The starting design is a 69-residue minibinder that lays its third and fourth helices, and the loop that follows them, against an EVE domain-containing protein.

Target: MSHWLIPANTKFYDVFSAFKQDETYWPVNARISSGDIVYIYLAAPYKQVGFICNVLTTDYNMDEIIDSVLPFIKGEASKGGPSKPFMKLKTVQSIPINENSVLSPKNLKQNGLNGMLMGARKLENNPELLNYIEKNLS

Starting design: MLSVEEIAERDFETKEAAVDLYASQYSEHIRRLIEEVFEEVLREAPDAGVEEILSYLDRQSAFSFPVSN

Modelled complex:
């Protein structure tokens, strides 16, 4: 079981509505496996962890999931999009947007998040940050 | 459609040129959103390389599709 911090941008996708569902889909660009934990970091303007998810299953393509994700796409979409892998996530906790959140940008940066989060990061490689996140969610 | 890897293999004089090629594959609306995110990357991660930038943009736009030709 590994823990991942993954950026999500709300400009392209209705992340808030999608992750309020019991299960949703998200693209994969790391070696994420079923049973892993994913922390969804909302990119600017929010810049905080917004959702905690369990990885259920992986290796979906867009054609398999398009009907489930189409309502949340901001902009134009078509069936038969690029062959990119997706994973099914179960949301287990939603974190309200709050400038004073323990999971806010200020607090994450003070506890090991360096620079802009531009891709999936395995939190086992940043134990200070992983420990901070876990302590403040239990 | 050119992948992030295919674009990243090319010699570009600037990061802007690589991102412009990537963004040109999308509709005008999505292209503008990609450019907005790219400007944020230039401010917050000025040392990021082309492949890292394109990979980030590609994941942020993962549900948006290139314009069909």
């Amino acid at each position: 079981m590994s823990h991942w911090l993954i950026p999500a941008n709300t400009k392209f996708y209705d992340v808030f509505s999608a992750f309020k569902q019991d299960e949703t889909y998200w693209p994969v660009n790391a070696r994420i496996s079923s049973g892993d934990i994913v922390y969804i970091y909302l990119a600017a303007p929010y810049k905080q962890v917004g959702f905690i998810c369990n990885v259920l299953t992986t290796d979906y393509n867009m054609d398999e999931i398009i009907d489930s994700v189409l309502p949340f796409i901001k902009g134009e979409a078509s069936k038969g999009g690029p062959s990119k892998p997706f994973m099914k996530l179960k949301t287990v906790q939603s974190i309200p947007i709050n400038e004073n959140s323990v999971l806010s940008p200020k607090n994450l940066k003070q506890n090991g998040l360096n620079g802009m989060l531009m891709g999936a990061r395995k939190l086992e490689n940043n134990p200070e940050l992983l420990n901070y996140i876990e302590k403040n969610l239990s | 459609m050119l992948s992030v890897e295919e674009i990243a293999e090319r010699d570009f004089e600037t990061k802007e040129a690589a991102v412009d090629l990537y963004a040109s594959q999308y509709s005008e609306h999505i292209r503008r959103l990609i450019e907005e995110v790219f400007e944020e990357v230039l401010r917050e991660a000025p040392d990021a390389g082309v492949e890292e930038i394109l990979s980030y943009l590609d994941r942020q736009s993962a549900f948006s599709f290139p314009v069909s030709n």

The binder's third helix runs past target Lys11, Phe12 and Met116. Its fourth helix reaches target Pro7, Asn9, Met118 and Lys84, and the loop sets binder Phe63 among mostly nonpolar side chains. All structures and binding effects here come from computation, not measurement. Every replacement is made in the binder, starting from the best design so far, called the incumbent.

Problem: Binder Arg59, in the fourth helix, rests against target Asn29. What follows from changing arginine 59 to histidine?

Solution: Computed binding goes up, and this design becomes the incumbent. His59 keeps the contact, adds packing against target Pro27 and hydrogen-bonds to its backbone. Binder Gln60 also gains a bond to the target's Pro7 backbone. A compact polar ring seems to suit this spot.

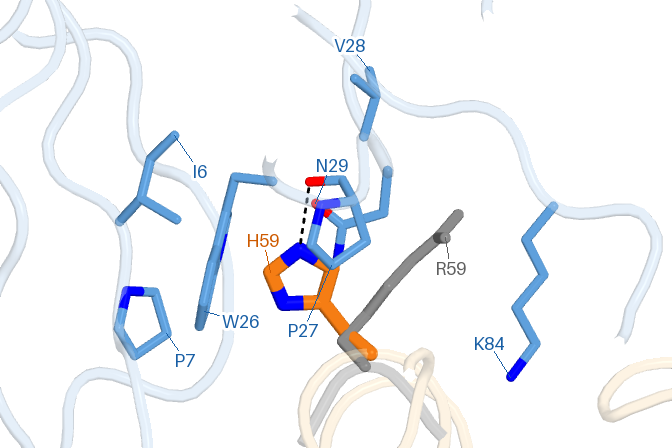
Arginine 59 to histidine near target Pro27 and Asn29, with the old side chain gray, the new one orange and target residues blue. Only one of the repeated predictions is pictured each time, with dashes for its possible hydrogen bonds; a bond that most other predictions lack is treated as absent in the text.

Problem: Binder Leu33 touches target Lys11 and Phe12, Glu36 forms a salt bridge with that lysine, and Ile53 grazes target Met118. How do leucine 33 to methionine, glutamate 36 to asparagine and isoleucine 53 to glycine fare together?

Solution: The design ranks far lower, and no reliable bound arrangement emerges. Losing the charge pair could matter, as could placing flexible glycine in a helix, but the effects cannot be separated.

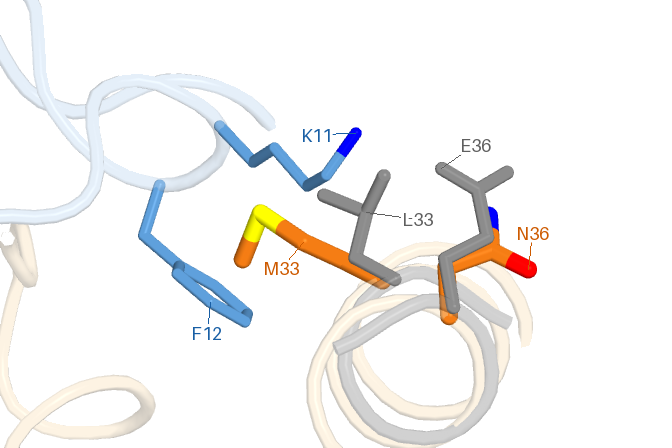
Leucine 33 to methionine and glutamate 36 to asparagine, overlaid on the incumbent's pose by target Lys11 and Phe12.

Problem: Binder Tyr22 only brushes target Lys84, while loop residue Ala62 sits against target Pro27. What about tyrosine 22 to glutamate with alanine 62 to glutamine?

Solution: The pair is expected to reduce affinity. Glu22 finds no lasting partner, and Gln62 merely retains the proline contact. Binder Gln60 loses its bond to target Pro7, perhaps because the larger side chain shifts its neighbors.

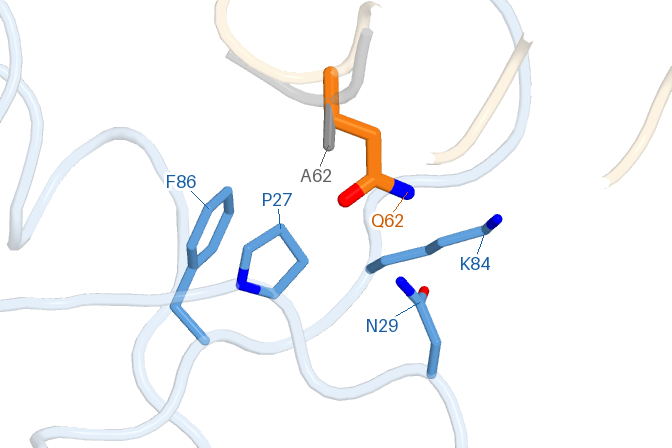
Alanine 62 to glutamine beside target Pro27, Lys84 and Phe86.

Problem: Binder Ala62 offers target Pro27 just a methyl group. What does alanine 62 to tryptophan do?

Solution: It underperforms in silico. Trp62 reaches target Tyr13, Pro27, Met62, Val69 and Phe86, but binder Phe63 loses touch with Pro27 and Val69. The new ring probably competes for space that the phenylalanine already fills.

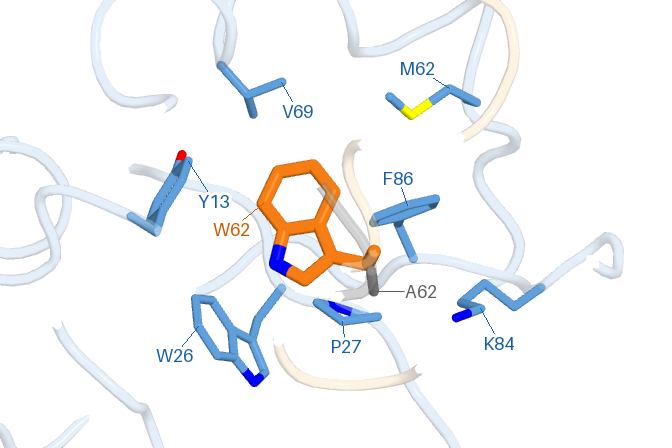
Alanine 62 to tryptophan among target Tyr13, Pro27, Met62, Val69 and Phe86.

Problem: Binder Leu33 lies on target Lys11 and Phe12, and His59 bonds to the target's Pro27 backbone. Where do leucine 33 to histidine and histidine 59 to leucine lead?

Solution: Computed binding drops sharply. His33 keeps only target Phe12, which binder Ile34 and Gln60 both leave. Leu59 moves to target Pro7 and cannot supply a side-chain hydrogen bond. Either replacement may be responsible.

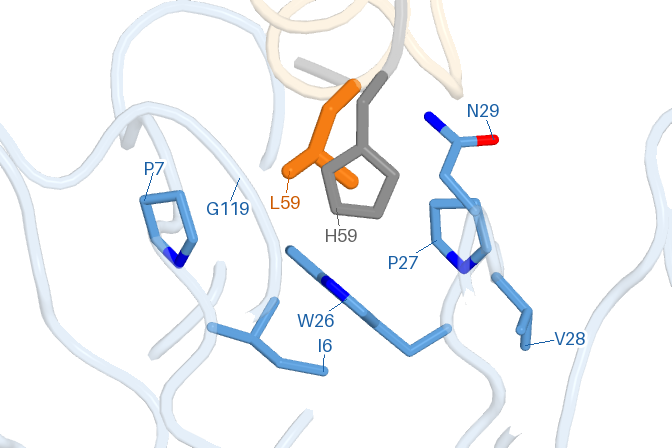
Histidine 59 to leucine near target Pro7, Pro27 and Asn29.

Problem: Binder Glu35, in the third helix, has no consistent contact with the target. Does glutamate 35 to arginine matter?

Solution: The replacement is predicted to be advantageous and joins the incumbent. Arg35 makes no consistent contact either, and binder Phe63 loses target Ile73, so the contacts do not explain the gain.

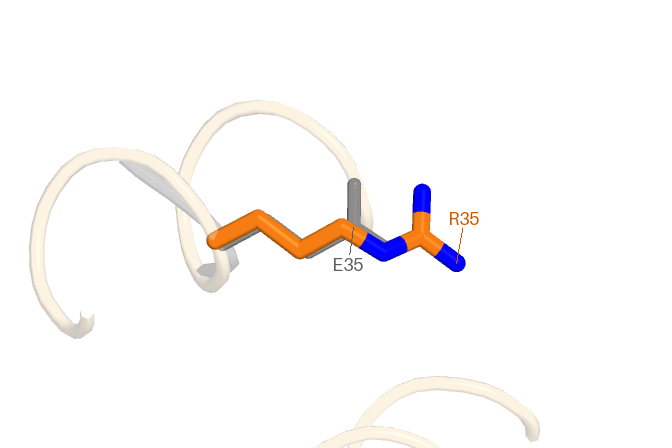
Glutamate 35 to arginine, with no target residue near enough to draw.

Problem: Binder His59 touches target Pro27 and Asn29 and bonds to the proline's backbone. How does histidine 59 to isoleucine compare?

Solution: It ranks lower. Ile59 preserves the packing but gives up the hydrogen bond. Because this replacement comes alone, it suggests that histidine's polar ring contributes something beyond bulk.

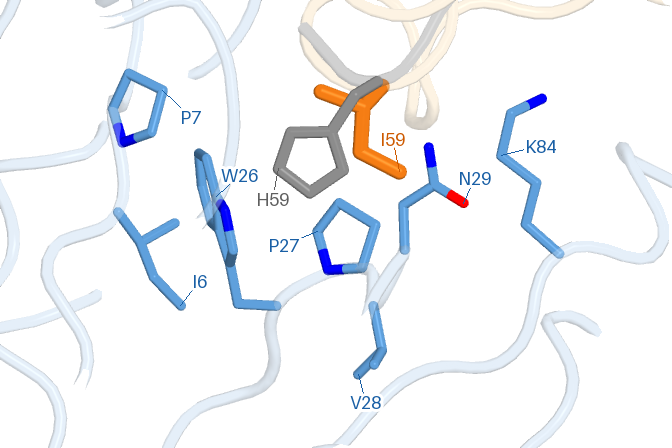
Histidine 59 to isoleucine beside target Pro27 and Asn29.

Problem: Binder Tyr56 lies against target Pro7, Met116 and Met118, Asp58 pairs with target Lys84, and Phe65 spreads across target residues including Met62, Ile66, Ile73 and Ser78. What comes of tyrosine 56 to tryptophan, aspartate 58 to tyrosine and phenylalanine 65 to isoleucine?

Solution: A large loss of affinity is expected. Trp56 keeps the same partners, Tyr58 touches the lysine without a salt bridge, and Ile65 reaches only target Ala77, Ser78 and Gly81. The lost charge pair is one plausible cause, though nothing isolates it.

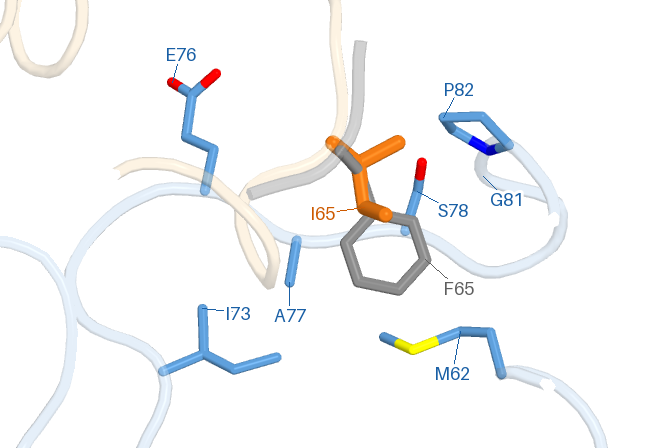
Phenylalanine 65 to isoleucine near target Met62, Ile73, Ala77, Ser78 and Gly81.

Problem: Binder Phe65 covers that broad patch, while Pro66 has no regular partner. What happens with phenylalanine 65 to lysine and proline 66 to isoleucine?

Solution: The pair is predicted to be tolerated, ranking about level, so the incumbent stays. Lys65 touches only target Gly80, but the binder's new Ile66 takes over target Met62, Ile66 and Ile73. One hydrophobic residue apparently stands in for another.

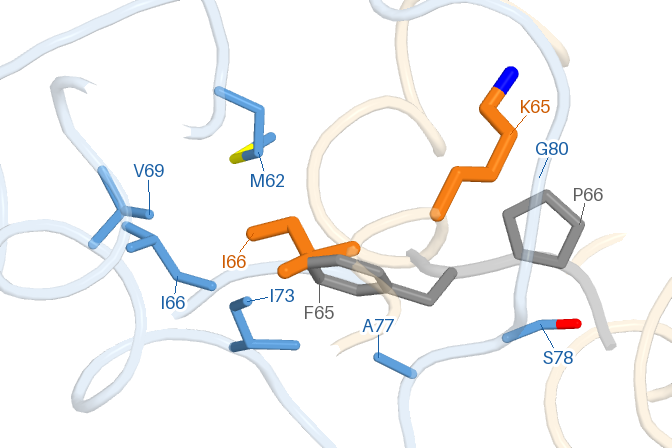
Phenylalanine 65 to lysine and proline 66 to isoleucine near target Met62, Ile66, Ile73 and Gly80.

Problem: Binder Ile30 skims target Phe12 and Lys74, Ser61 touches the same phenylalanine, and Phe65 holds its patch. How do isoleucine 30 to threonine, serine 61 to alanine and phenylalanine 65 to glutamine perform?

Solution: They outperform the incumbent in silico, and all are carried forward. Thr30 hydrogen-bonds to the target's Glu76 backbone, while binder Ser27 and His29 gain bonds to target Glu76 and Lys74, respectively. Ala61 stays on target Phe12, and Gln65 makes only glancing contact. The new polar attachments may account for the gain, but no single replacement can claim it.

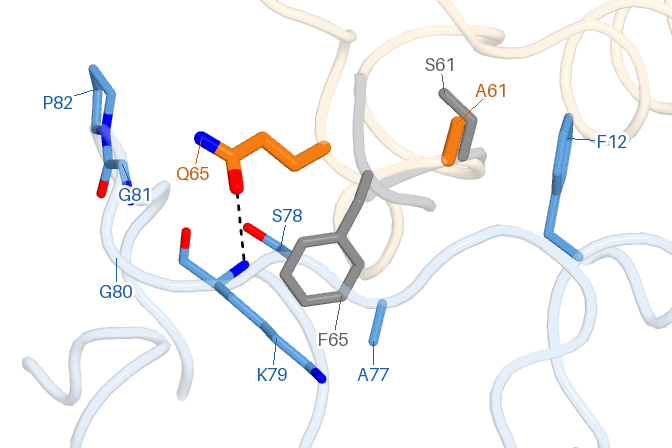
Phenylalanine 65 to glutamine and serine 61 to alanine, with target Phe12 and the loop from Ala77 to Pro82.

Problem: Binder Asp58, in the fourth helix, forms a salt bridge with target Lys84. What is the effect of aspartate 58 to proline?

Solution: It is predicted to be severely damaging, leaving no trustworthy model of the complex. Proline removes the charge and lacks the amide hydrogen a helix normally uses, so both the bridge and the local fold may suffer.

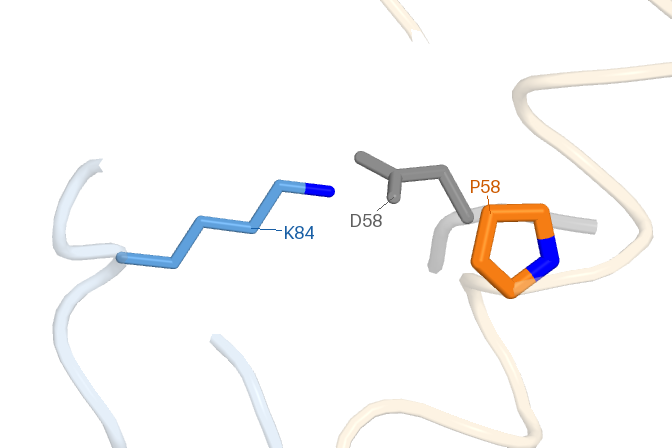
Aspartate 58 to proline beside target Lys84.

Problem: Binder Tyr56 contacts target Pro7, Met116 and Met118, and now hydrogen-bonds to target Asn9. What does tyrosine 56 to threonine bring?

Solution: Computed binding goes down steeply. Thr56 holds only target Met118, bonding to its backbone, and binder His29 and Thr30 lose their bonds to the target. Threonine is probably too short to span this site.

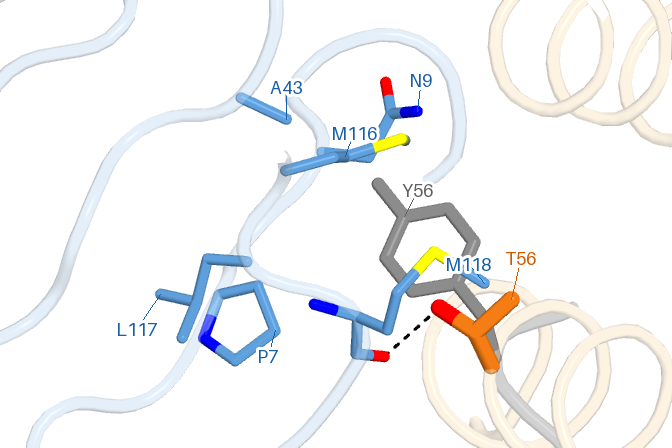
Tyrosine 56 to threonine among target Pro7, Asn9, Met116 and Met118.

Problem: Binder Leu33 touches target Phe12 and Lys74, Ala45 touches target Met116, and Phe63 nestles among target Tyr13, Trp26, Pro27, Met62, Val69, Ile73 and Phe86. How do leucine 33 to histidine, alanine 45 to glycine and phenylalanine 63 to tyrosine rank?

Solution: They rank much lower. Tyr63 keeps the pocket and adds a bond to the target's Tyr25 backbone. However, His33 trades target Lys74 for Lys11, Gly45 hardly reaches the methionine, and binder His29 and Thr30 lose their bonds. An added hydrogen bond need not rescue a design, and tyrosine's own effect remains unknown.

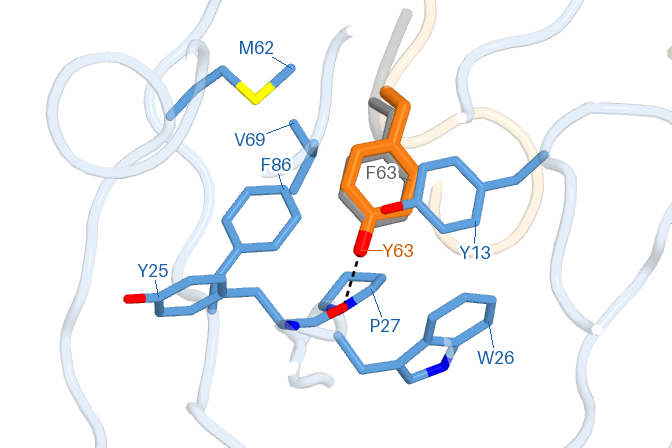
Phenylalanine 63 to tyrosine among target Tyr13, Tyr25, Trp26 and Phe86.

Problem: Binder Thr30 bonds to the target's Glu76 backbone, Glu40 engages target Asn9 and Lys11, and Gln60 bonds to the target backbone at Pro7 and Asn9. What results from threonine 30 to leucine, glutamate 40 to leucine and glutamine 60 to threonine?

Solution: The design underperforms in silico. Leu30 settles on target Phe12, Leu40 on target Met116, and Thr60 on target Asn9 and Phe12. Each gives up its polar links, and packing apparently does not make up for them.

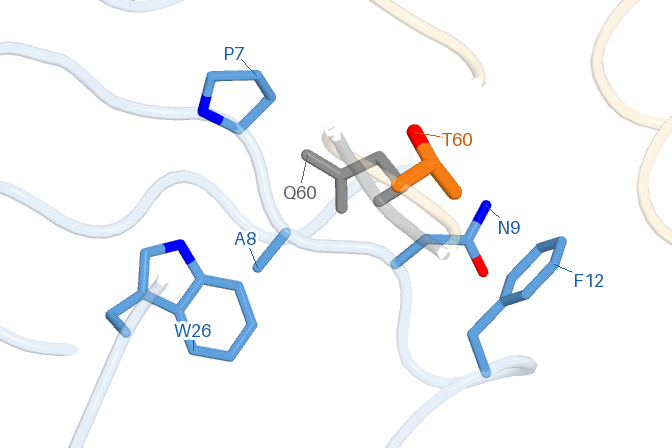
Glutamine 60 to threonine near target Pro7, Asn9 and Phe12.

Problem: Binder Glu40 pairs with target Lys11, Ala45 rests on target Met116, and Phe63 fills its pocket. What about glutamate 40 to glutamine, alanine 45 to glutamate and phenylalanine 63 to glutamate?

Solution: Computed binding plunges, and the binder cannot be placed with confidence. Putting a carboxylate in a hydrophobic pocket is a likely cause, although the other replacements also remove a salt bridge and bring charge beside a methionine.

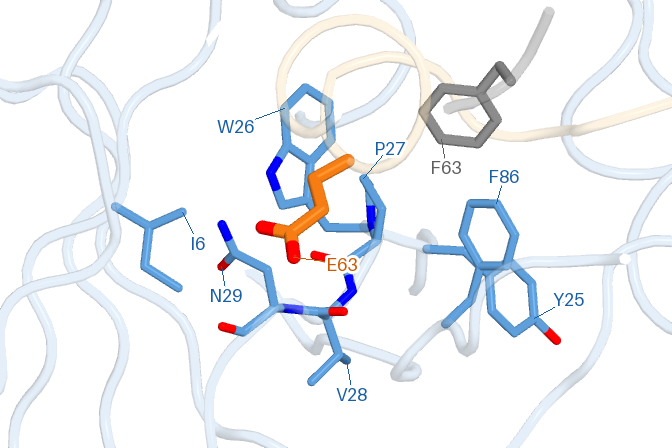
Phenylalanine 63 to glutamate, overlaid on the incumbent's pose near target Trp26, Pro27 and Phe86.

Problem: Binder Ile53 grazes target Met118, and Tyr56 spans target Pro7, Asn9, Met116 and Met118. How do isoleucine 53 to glutamine and tyrosine 56 to tryptophan fare?

Solution: They are predicted to be highly damaging, with no dependable pose. Tryptophan lacks tyrosine's hydroxyl, and isoleucine may support the binder's own fold. Neither is changed alone here, so both explanations are tentative.

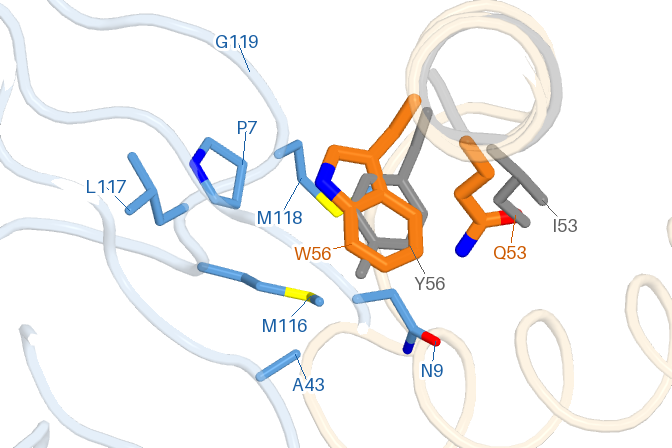
Tyrosine 56 to tryptophan and isoleucine 53 to glutamine near target Pro7, Asn9, Met116 and Met118.

Problem: Binder His29 bonds to the target's Lys74 backbone, and Ser64 lightly touches target Ile73, Gly75 and Glu76. What follows from histidine 29 to glutamate and serine 64 to arginine?

Solution: Affinity is expected to fall. Arg64 picks up a bond to that lysine's backbone, but Glu29 lands near target Glu76 and binder Thr30 loses its bond there. Repulsion between the glutamates is a reasonable suspect.

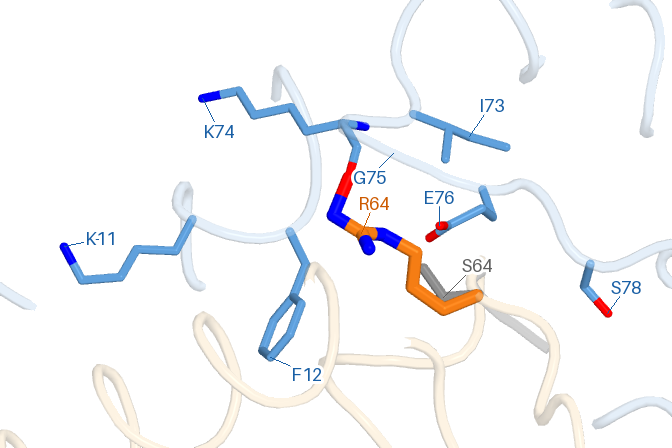
Serine 64 to arginine beside target Lys74, Gly75 and Glu76.

Problem: Binder Val37, in the third helix, sits against target Asn9, Lys11 and Phe12. What does valine 37 to histidine do?

Solution: The design ranks far below the incumbent. His37 hydrogen-bonds to target Asn9 but leaves Lys11 and Phe12, and binder His29 and Thr30 lose their bonds. The larger, polar ring probably keeps the helix from seating closely.

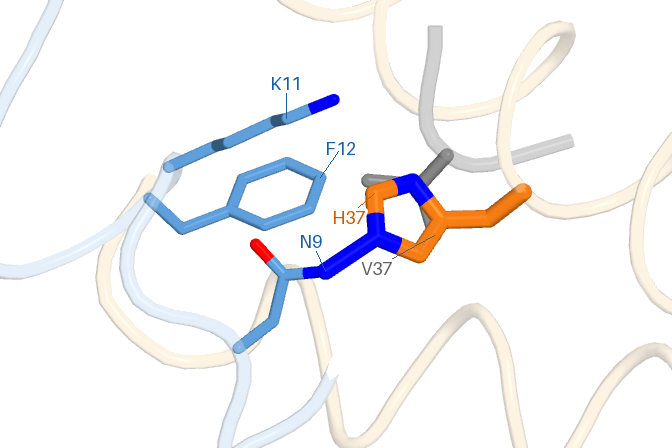
Valine 37 to histidine near target Asn9, Lys11 and Phe12.

Problem: Binder Ser27 hydrogen-bonds to target Glu76, and Leu33 touches target Phe12 and Lys74. Where do serine 27 to arginine and leucine 33 to isoleucine lead?

Solution: They are expected to enhance affinity, and both are kept. Arg27 lies against target Glu76 without a salt bridge, Ile33 adds target Lys11, and the backbones of binder His29 and Thr30 now bond to Glu76. The start of the third helix seems better seated, through either replacement or both.

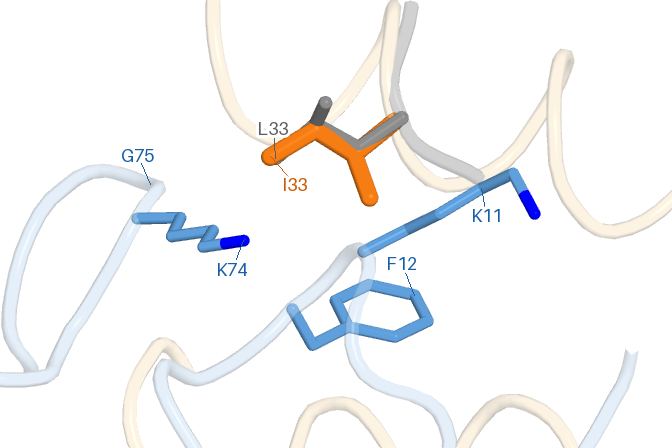
Leucine 33 to isoleucine among target Lys11, Phe12 and Lys74.

This incumbent is the best design overall, ranking far above the start with a confidently predicted interface. It carries serine 27 to arginine, isoleucine 30 to threonine, leucine 33 to isoleucine, glutamate 35 to arginine, arginine 59 to histidine, serine 61 to alanine and phenylalanine 65 to glutamine.

Final design: MLSVEEIAERDFETKEAAVDLYASQYREHTRRIIREVFEEVLREAPDAGVEEILSYLDHQAAFSQPVSN

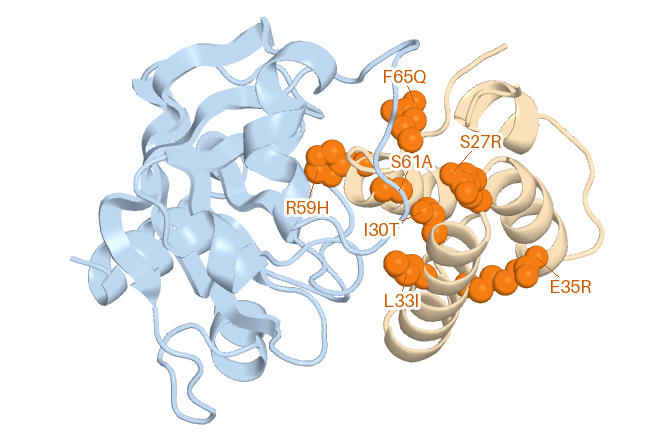
The final complex, with the target pale blue, the binder pale orange and side chains that differ from the start as orange spheres.

The predictions favor a binder with closely fitted hydrophobic contacts: Ile33 and Val37 against target Lys11 and Phe12, Tyr56 across target Pro7, Met116 and Met118, and Phe63 in the pocket around target Trp26, with a small Ala62 beside it. They also favor polar links to the target's backbone, from binder His59 to Pro27, Gln60 to Pro7 and Asn9, and His29 and Thr30 to the Lys74 to Glu76 loop. Binder Glu40 and Asp58 supply acidic partners for target Lys11 and Lys84, though much of the evidence for these polar roles comes from combined replacements.

The predictions argue against bulk at binder position 62, histidine at 37, a short side chain at 56, a nonpolar one at 59 and proline at 58. Less directly, they disfavor charge in the binder's Phe63 position and an acidic side chain facing target Glu76.